Side-chain changes at the interface of a nanobody and a gammaproteobacterial orphan protein

The target, an orphan protein from Gammaproteobacteria or possibly one domain of it: MELYKQEFGQNFDLGFDFKDHPYLIDKSWHNDQCPSFYFKVGEQYYVLWVDYADVEQREEDTPRYVIVEAINEGTSELPEVYAGGGKIVFECEGYTDLKLFLACSQQSHVTH

The starting nanobody (VHH): DVQLVESGGGLVQAGGSLRLSCAASGFTFSDALMYWGRQAPGKGREWVSGIDPDGDSTAYASSVKGRFTISRDNAKNTLYLQMNNLKPEDTALYYCVKTEEIEDEDGDGITYINYWGQGTQVTVSS

Predicted complex (target, then binder):
């Protein structure tokens, strides 16, 4: 069972199929407000926060998806990714917008 | 071959506006996910704004939301970025980006390939 479901419930709805985004690493913890996942672009780490679909279940007045800059306080082989105090770089309510942002972040550069 | 040619950059004072254009060829523009990216001197590349193939969905980086507007004209194969209330921190080389979505052969995920233009320089003086 996926970590975010262990920490937040078997029926937690990300609003997307986690298998479509294999570069997201689940770091969810039940003492946080919602599931979280980290990913890397070049040398920069980021954390994606995935809040509840139902606004009434959210603890903060923020969109469902929030991406912040993060720091790896571990090693590249054993990451310890920390998002506290990081700058918000993207936020949105719908998966369509999240998918647009993530598409840019996950590619090799190709110039013609 | 995919070709992306950006234009419309220049020198502008803070608070000013610029409109960037990207002429696209070598692919079916109306089927493509398109983005603007930028790179400031000595920094990594930053995603700025994206738009889906028919222009119905747009997304913006938090740093430009409310000031920049992405649009497309599929009849002219052209992507636009209207930049208002420009700030010195907007100074960068701006790139037009075409994104191609490729499904993994095993069906386990989605791979994205991004094609970048050569860029157009925007310089915002204080």
């Amino acid at each position: 069972m996926e970590l975010y479901k262990q920490e937040f419930g078997q029926n937690f709805d990300l609003g997307f199929d986690f298998k479509d985004h294999p570069y997201l690493i689940d770091k969810s913890w039940h003492n946080d407000q919602c599931p979280s996942f980290y990913f890397k672009v070049g040398e920069q780490y980021y954390v994606l926060w995935v809040d509840y679909a139902d606004v009434e279940q959210r603890e903060e007045d923020t969109p469902r998806y929030v991406i912040v800059e993060a720091i790896n306080e571990g090693t590249s082989e054993l990451p310890e990714v920390y998002a506290g105090g990081g700058k918000i770089v993207f936020e949105c309510e719908g998966y369509t917008d999240l998918k647009l942002f993530l598409a840019c972040s996950q590619q090799s550069h190709v110039t013609h | 071959d995919v070709q992306l040619v950006e234009s419309g950059g220049g020198l502008v004072q803070a608070g000013g506006s610029l409109r960037l254009s990207c002429a696209a060829s070598g692919f079916t523009f109306s089927d493509a996910l398109m983005y603007w990216g930028r790179q400031a001197p000595g920094k990594g590349r930053e995603w700025v704004s994206g738009i889906d193939p028919d222009g119905d969905s747009t997304a913006y980086a938090s740093s430009v939301k409310g000031r920049f507007t992405i649009s497309r004209d599929n009849a002219k194969n052209t992507l636009y970025l209207q930049m208002n209330n420009l700030k010195p921190e907007d100074t960068a080389l701006y790139y037009c980006v075409k994104t191609e979505e490729i499904e993994d052969e095993d069906g386990d995920g989605i791979t994205y390939i991004n094609y970048w233009g050569q860029g157009t320089q925007v310089t915002v003086s204080s």

Residues are numbered sequentially along each chain, without an antibody numbering scheme. The site spans the target's helical stretch from Tyr95 to Cys104, the strand around Phe90, the region around Asp20 and the tail from Gln106 to His112. All structures and outcomes here are computed, and none is measured. Each mutant edits the current lead and is compared with it. The first lead is the starting nanobody, which cannot be placed reliably on the target.

1. Y35I/D52Y/T111L comes out far ahead in the prediction and becomes the current lead. A defined complex appears, with Ile35 of CDR1 against target Cys104. In CDR2, Tyr52 lies on target Thr96 and Leu100 and hydrogen-bonds to the Thr96 backbone, while Leu111 of CDR3 finds no consistent partner. A compact hydrophobe and an aromatic ring plausibly suit this helix face, although neither edit is isolated.

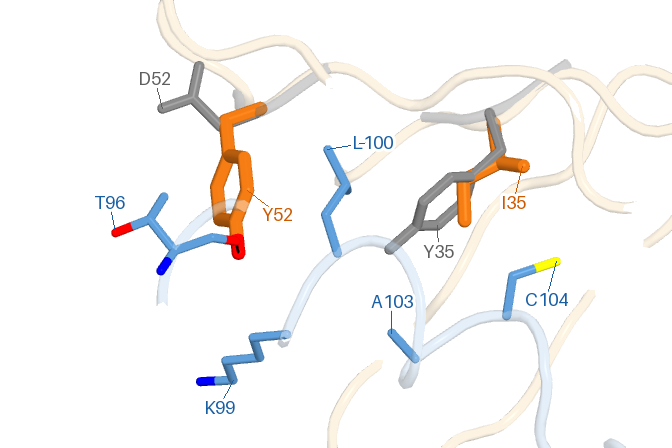
Y35I and D52Y beside target Thr96, Leu100 and Cys104, with old side chains gray, new ones orange and target residues blue. In every panel, a dashed line is a polar contact in that particular model; the discussion ignores those that don't recur across predictions.

2. T58S/D108S/I113L ranks higher and is carried forward. Ser58 in CDR2 grazes target Leu100 as well as Asp97. In CDR3, Ser108 still brushes target Lys19, and Leu113 rests on target His109 as isoleucine did. Framework Trp47 gains a hydrogen bond to the target's Leu100 backbone, while binder Gly109 loses its backbone bond to Lys19. The edited residues' own contacts hardly explain the gain.

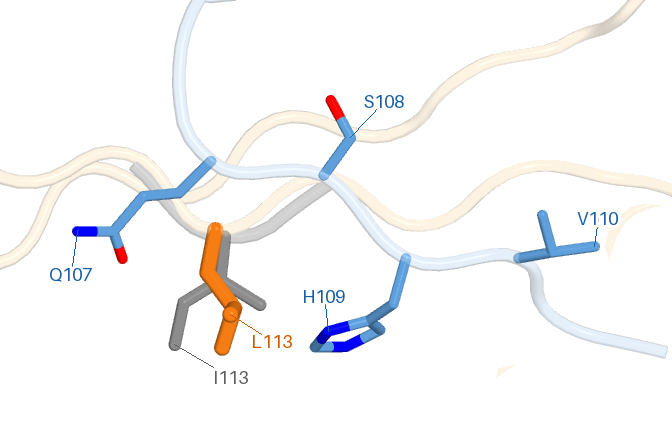
I113L with target residues Gln107 to Val110.

3. S58M/I110D/L113F scores far below the current lead and is dropped. No reliable complex remains. Ile110 of CDR3 had packed on target Asp20 and shared a backbone hydrogen bond with it, so an aspartate here could bring like charges together. The bulkier residues at binder positions 58 and 113 may also contribute.

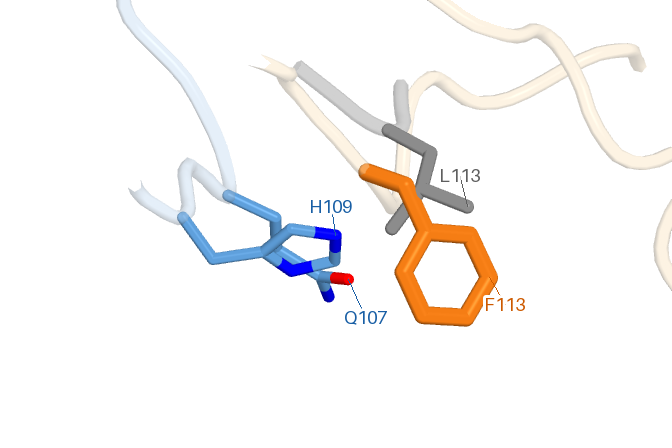
L113F near target Gln107 and His109, with the mutant laid onto the earlier design's pose.

4. Y52D/L111T/L113I is predicted to be very harmful, and the lead stands. These reversions leave the nanobody without a settled position, even with Ile35 retained. Binder Leu111 had no lasting contact and Ile113 was tolerated earlier, so the likeliest cause is the removal of the Tyr52 ring from target Thr96 and Leu100.

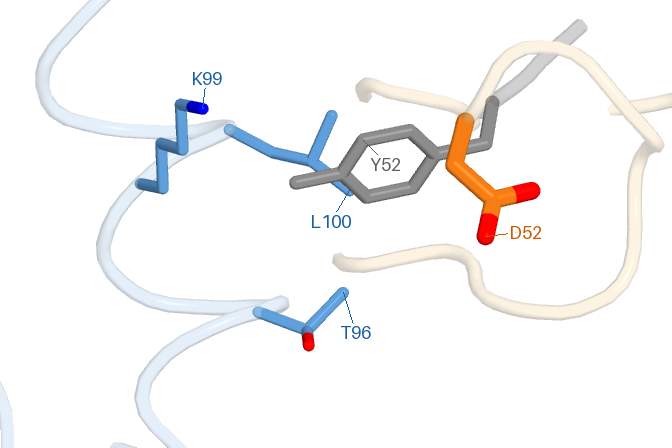
Y52D beside target Thr96, Lys99 and Leu100.

5. S58G/S108N/Y115F ranks about level and is not adopted. Binder Gly58 gives up serine's faint contacts, Asn108 skims target Lys19 and Pro22, and Phe115 in CDR3 stays at the edge of the target's tail. Binder Trp47 loses its hydrogen bond, but Ile35 picks up target Leu100 and Trp116 picks up target His109. The edited positions appear peripheral.

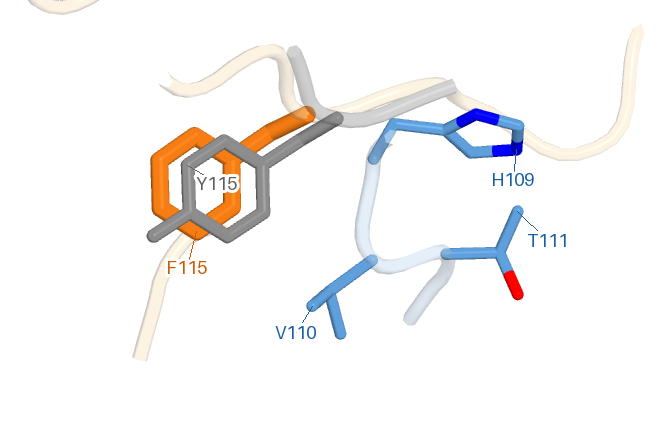
Y115F near target His109, Val110 and Thr111.

6. L33D/A59P scores far above the current lead and replaces it. Pro59 in CDR2 keeps alanine's contacts with target Phe90 and Asp97 and adds Leu100, on which CDR1 residue 33 packs both before and after its edit. Binder Ile35 also reaches that leucine, and Tyr52 gains hydrogen bonds to the side chain and backbone of target Asp97. Proline may fill the space better and stiffen the loop, but its effect cannot be separated from that of Asp33.

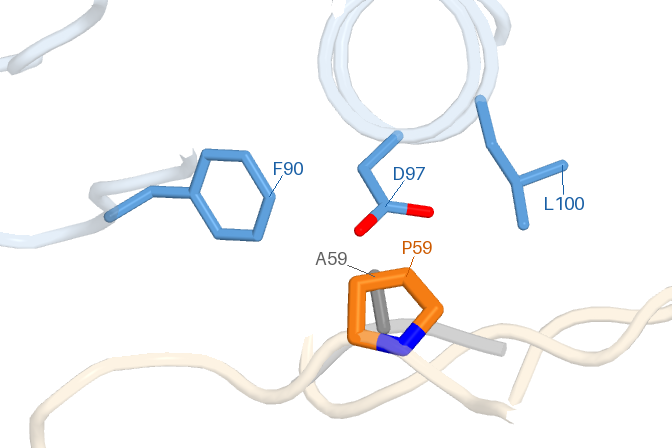
A59P with target Phe90, Asp97 and Leu100.

7. L111E/L113W falls far behind in the prediction and is discarded. Binder residue 113 no longer packs on target His109, and both new side chains merely graze target Ser108. Binder Tyr52 loses its bonds to target Asp97, though Ser57 gains one, and Thr99 leaves target Ala103. These CDR3 edits seem to disturb the fit well beyond their own surroundings.

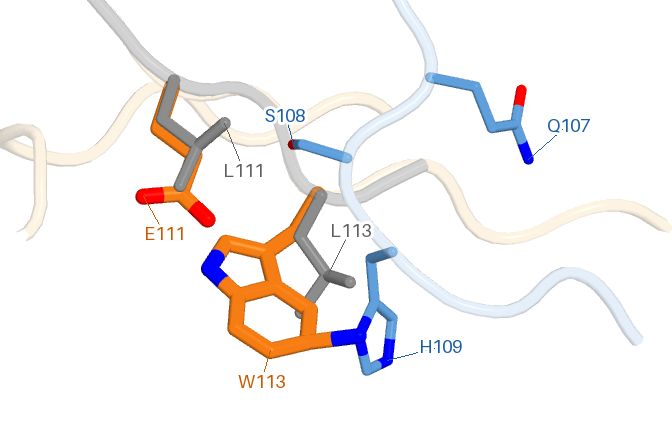
L113W and L111E near target Gln107, Ser108 and His109.

8. G50M/I51M/L111Y ranks much lower and is not kept. Met50 in CDR2 packs on target Phe90, Leu100 and Phe101, where glycine had only skimmed Leu100, while Met51 and Tyr111 make no sustained contact. The nanobody shifts, and its Trp47 comes off target Leu100 and Cys104. Methionine may compete with this tryptophan for the hydrophobic patch, so that new packing comes at the expense of old.

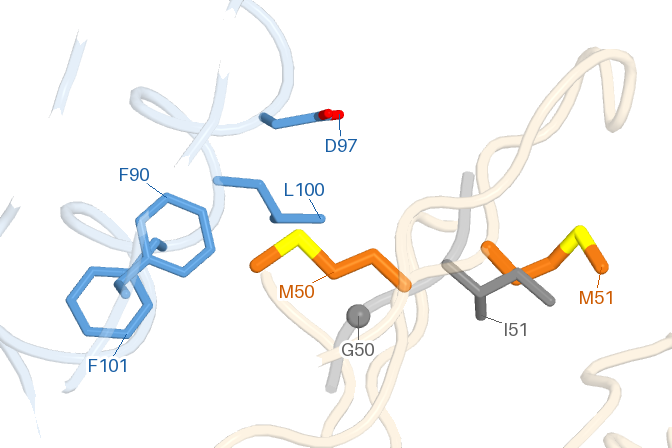
G50M and I51M with target Phe90, Asp97, Leu100 and Phe101.

9. I51L/I110L/Y115R is predicted to be strongly harmful, leaving the lead unchanged. Binder Leu110 preserves isoleucine's contacts with target Asp20, Leu51 loses a faint touch on target Leu100, and Arg115 only brushes target His112. Elsewhere, binder Trp47 and Tyr52 lose hydrogen bonds to the target's helix backbone, and Pro59 exchanges target Leu100 for Cys92. Which edit causes this is unclear.

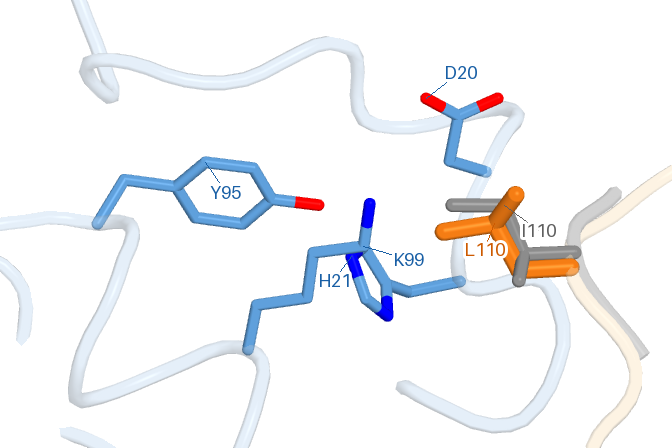
I110L near target Asp20, His21, Tyr95 and Lys99.

10. Y52H/Y115S scores well below the lead and is set aside. Binder His52 still packs on target Thr96 and Leu100 and bonds to the Asp97 side chain, but lacks tyrosine's bonds to the backbone. Ser115 loses touch with the tail. The nanobody moves, with Ser62 bonding to the target's strand and Pro59 leaving Leu100. Histidine may be too short to stand in for tyrosine.

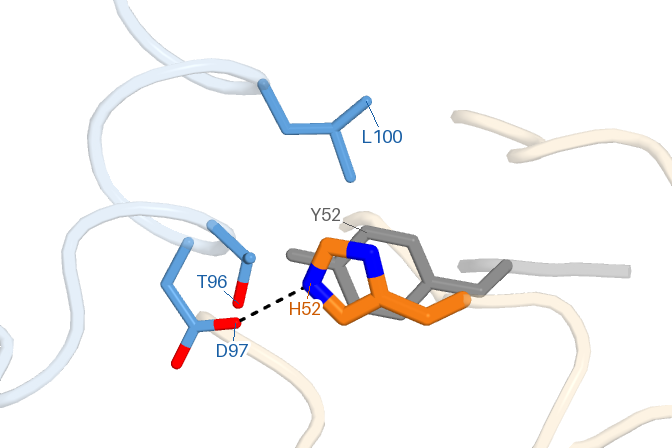
Y52H beside target Thr96, Asp97 and Leu100.

11. Y52S/P59A/L113V comes out far behind and is rejected. The prediction no longer settles on a complex. Each edit shrinks a packing side chain: binder Tyr52 and Pro59 on the target's helix, and Leu113 on target His109. Too little surface probably remains in contact.

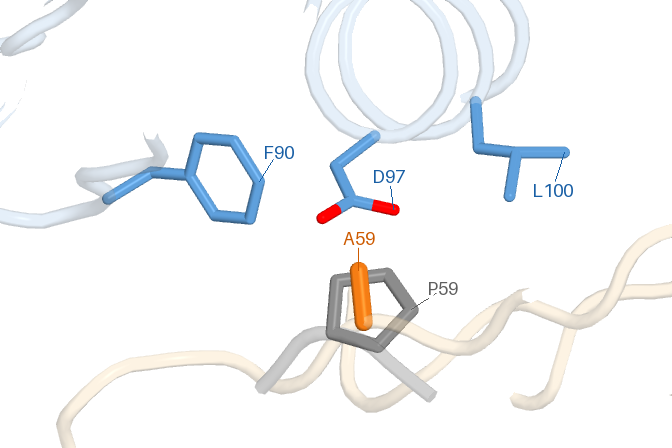
P59A with target Phe90, Asp97 and Leu100.

12. I35F/S108N/G109V ranks far lower, and the lead is retained. Binder Phe35 touches target Leu100 and Cys104 as isoleucine did, but Trp47 loses its hold on Leu100, suggesting that the new ring crowds it. In CDR3, Asn108 and Val109 give up light contacts with target Lys19 and Pro22. Asn108 appeared in a neutral mutant earlier, so the other edits are the stronger suspects.

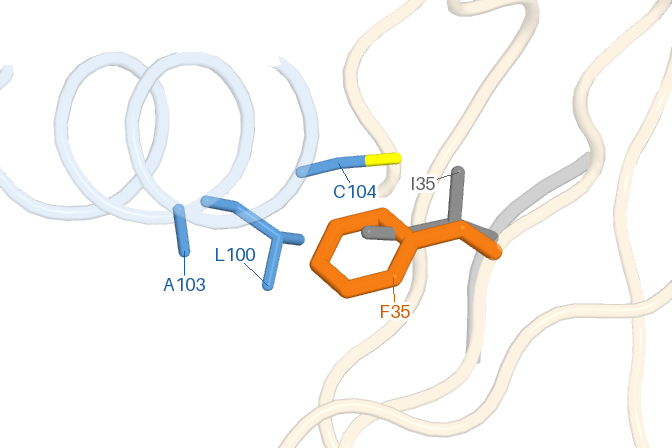
I35F beside target Leu100, Ala103 and Cys104.

13. T99W/Y112A/N114E is predicted to be highly harmful and goes no further. No dependable placement survives these CDR3 edits. Binder Thr99 and Tyr112 had packed on target Ala103, and Asn114 had hydrogen-bonded to its backbone. Tryptophan may overfill this space, alanine removes a ring, and glutamate cannot donate a hydrogen bond as asparagine can.

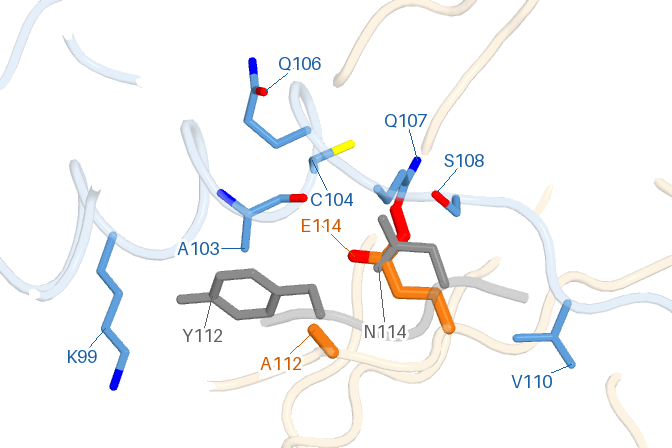
N114E and Y112A near target Lys99, Ala103, Cys104 and Gln107.

14. I51T/L113R/N114W is predicted to be roughly harmless, but does not displace the lead. Binder Thr51 remains marginal, and Arg113 packs on target His109 and Val110. Trp114 gives up the bond to target Ala103, packs on His109 and moves its backbone pairing from His109 to Val110. This new fit along the tail may offset the loss of binder Thr99 and Trp116 packing on the helix.

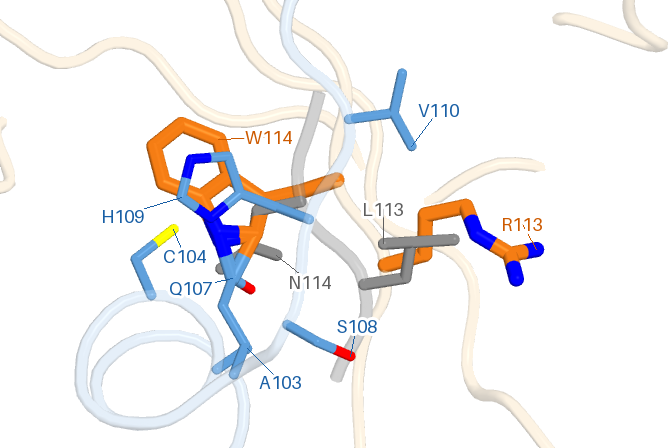
N114W and L113R with target Ala103, His109 and Val110.

15. D33L/Y52H scores far below the lead and is abandoned. Binder Leu33 still contacts target Leu100, but His52 loses both that contact and tyrosine's backbone bonds. The nanobody shifts, bringing its Asp104 close to the like-charged target Asp20. Both mutants carrying His52 move and rank much lower, which implicates histidine and leaves the role of Asp33 unresolved.

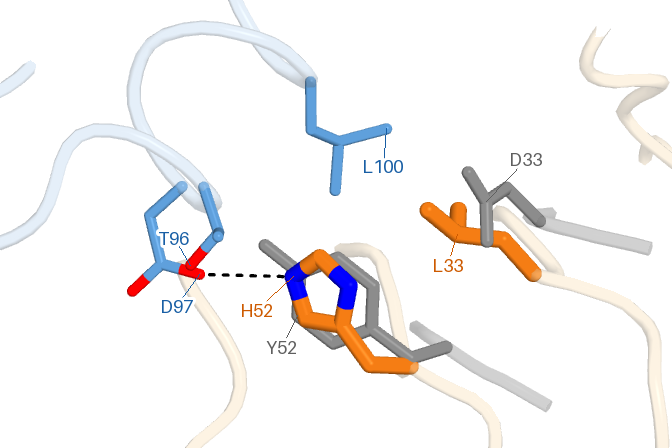
Y52H and D33L beside target Thr96, Asp97 and Leu100.

16. I35Y/N114F comes out far behind and is not carried forward. The complex again becomes uncertain. Binder Ile35 had packed on target Leu100 and Cys104, and Asn114 had bonded to the backbone at Ala103 and His109. Since a large ring at 114 was tolerated in another combination, crowding by Tyr35 is the more plausible cause.

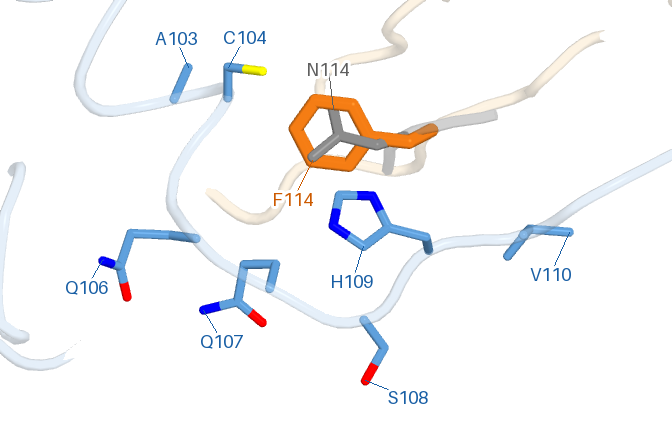
N114F near target Ala103, Cys104 and His109.

The best design overall is mutant 6, which carries L33D/Y35I/D52Y/T58S/A59P/D108S/T111L/I113L. It ranks far above the start and has a confidently predicted interface.

Its sequence is: DVQLVESGGGLVQAGGSLRLSCAASGFTFSDADMIWGRQAPGKGREWVSGIYPDGDSSPYASSVKGRFTISRDNAKNTLYLQMNNLKPEDTALYYCVKTEEIEDEDGSGILYLNYWGQGTQVTVSS

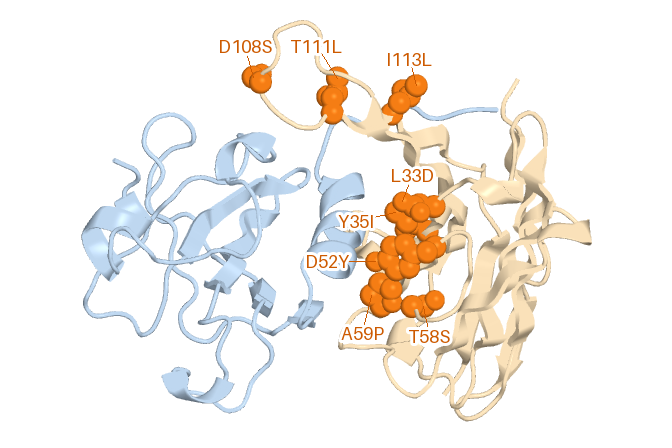
The whole final complex, with the target pale blue, the binder pale orange and the side chains that differ from the start as orange spheres.

The predictions favor a binder that closely surrounds target Leu100 and its neighbours Phe90, Phe101 and Cys104. Framework Trp47 covers this patch, supported by a compact aliphatic residue at binder position 35 and proline at 59, with Asp33 alongside. At 52 they favor tyrosine, which both packs on the helix and hydrogen-bonds to target Thr96 and Asp97. Framework Ser62 pairs with the strand at target Val89.

In CDR3, the favored arrangement has Thr99 and Tyr112 on target Ala103, Glu101 in a salt bridge with target Lys99, and Ile110 against target Asp20. Binder Leu113 packs on target His109, while Asn114 and framework Trp116 pair with the tail's backbone. Arg113 with Trp114 offers a comparable alternative.

Most edits were tested in combination, so the cautions are inferences. The predictions disfavor aromatic rings at binder position 35, bulk at 50, shorter side chains at 52, an acid at 110 and aromatic residues at 113. Above all, they disfavor changes that pull the binder's Trp47 or Tyr52 away from the target's helix.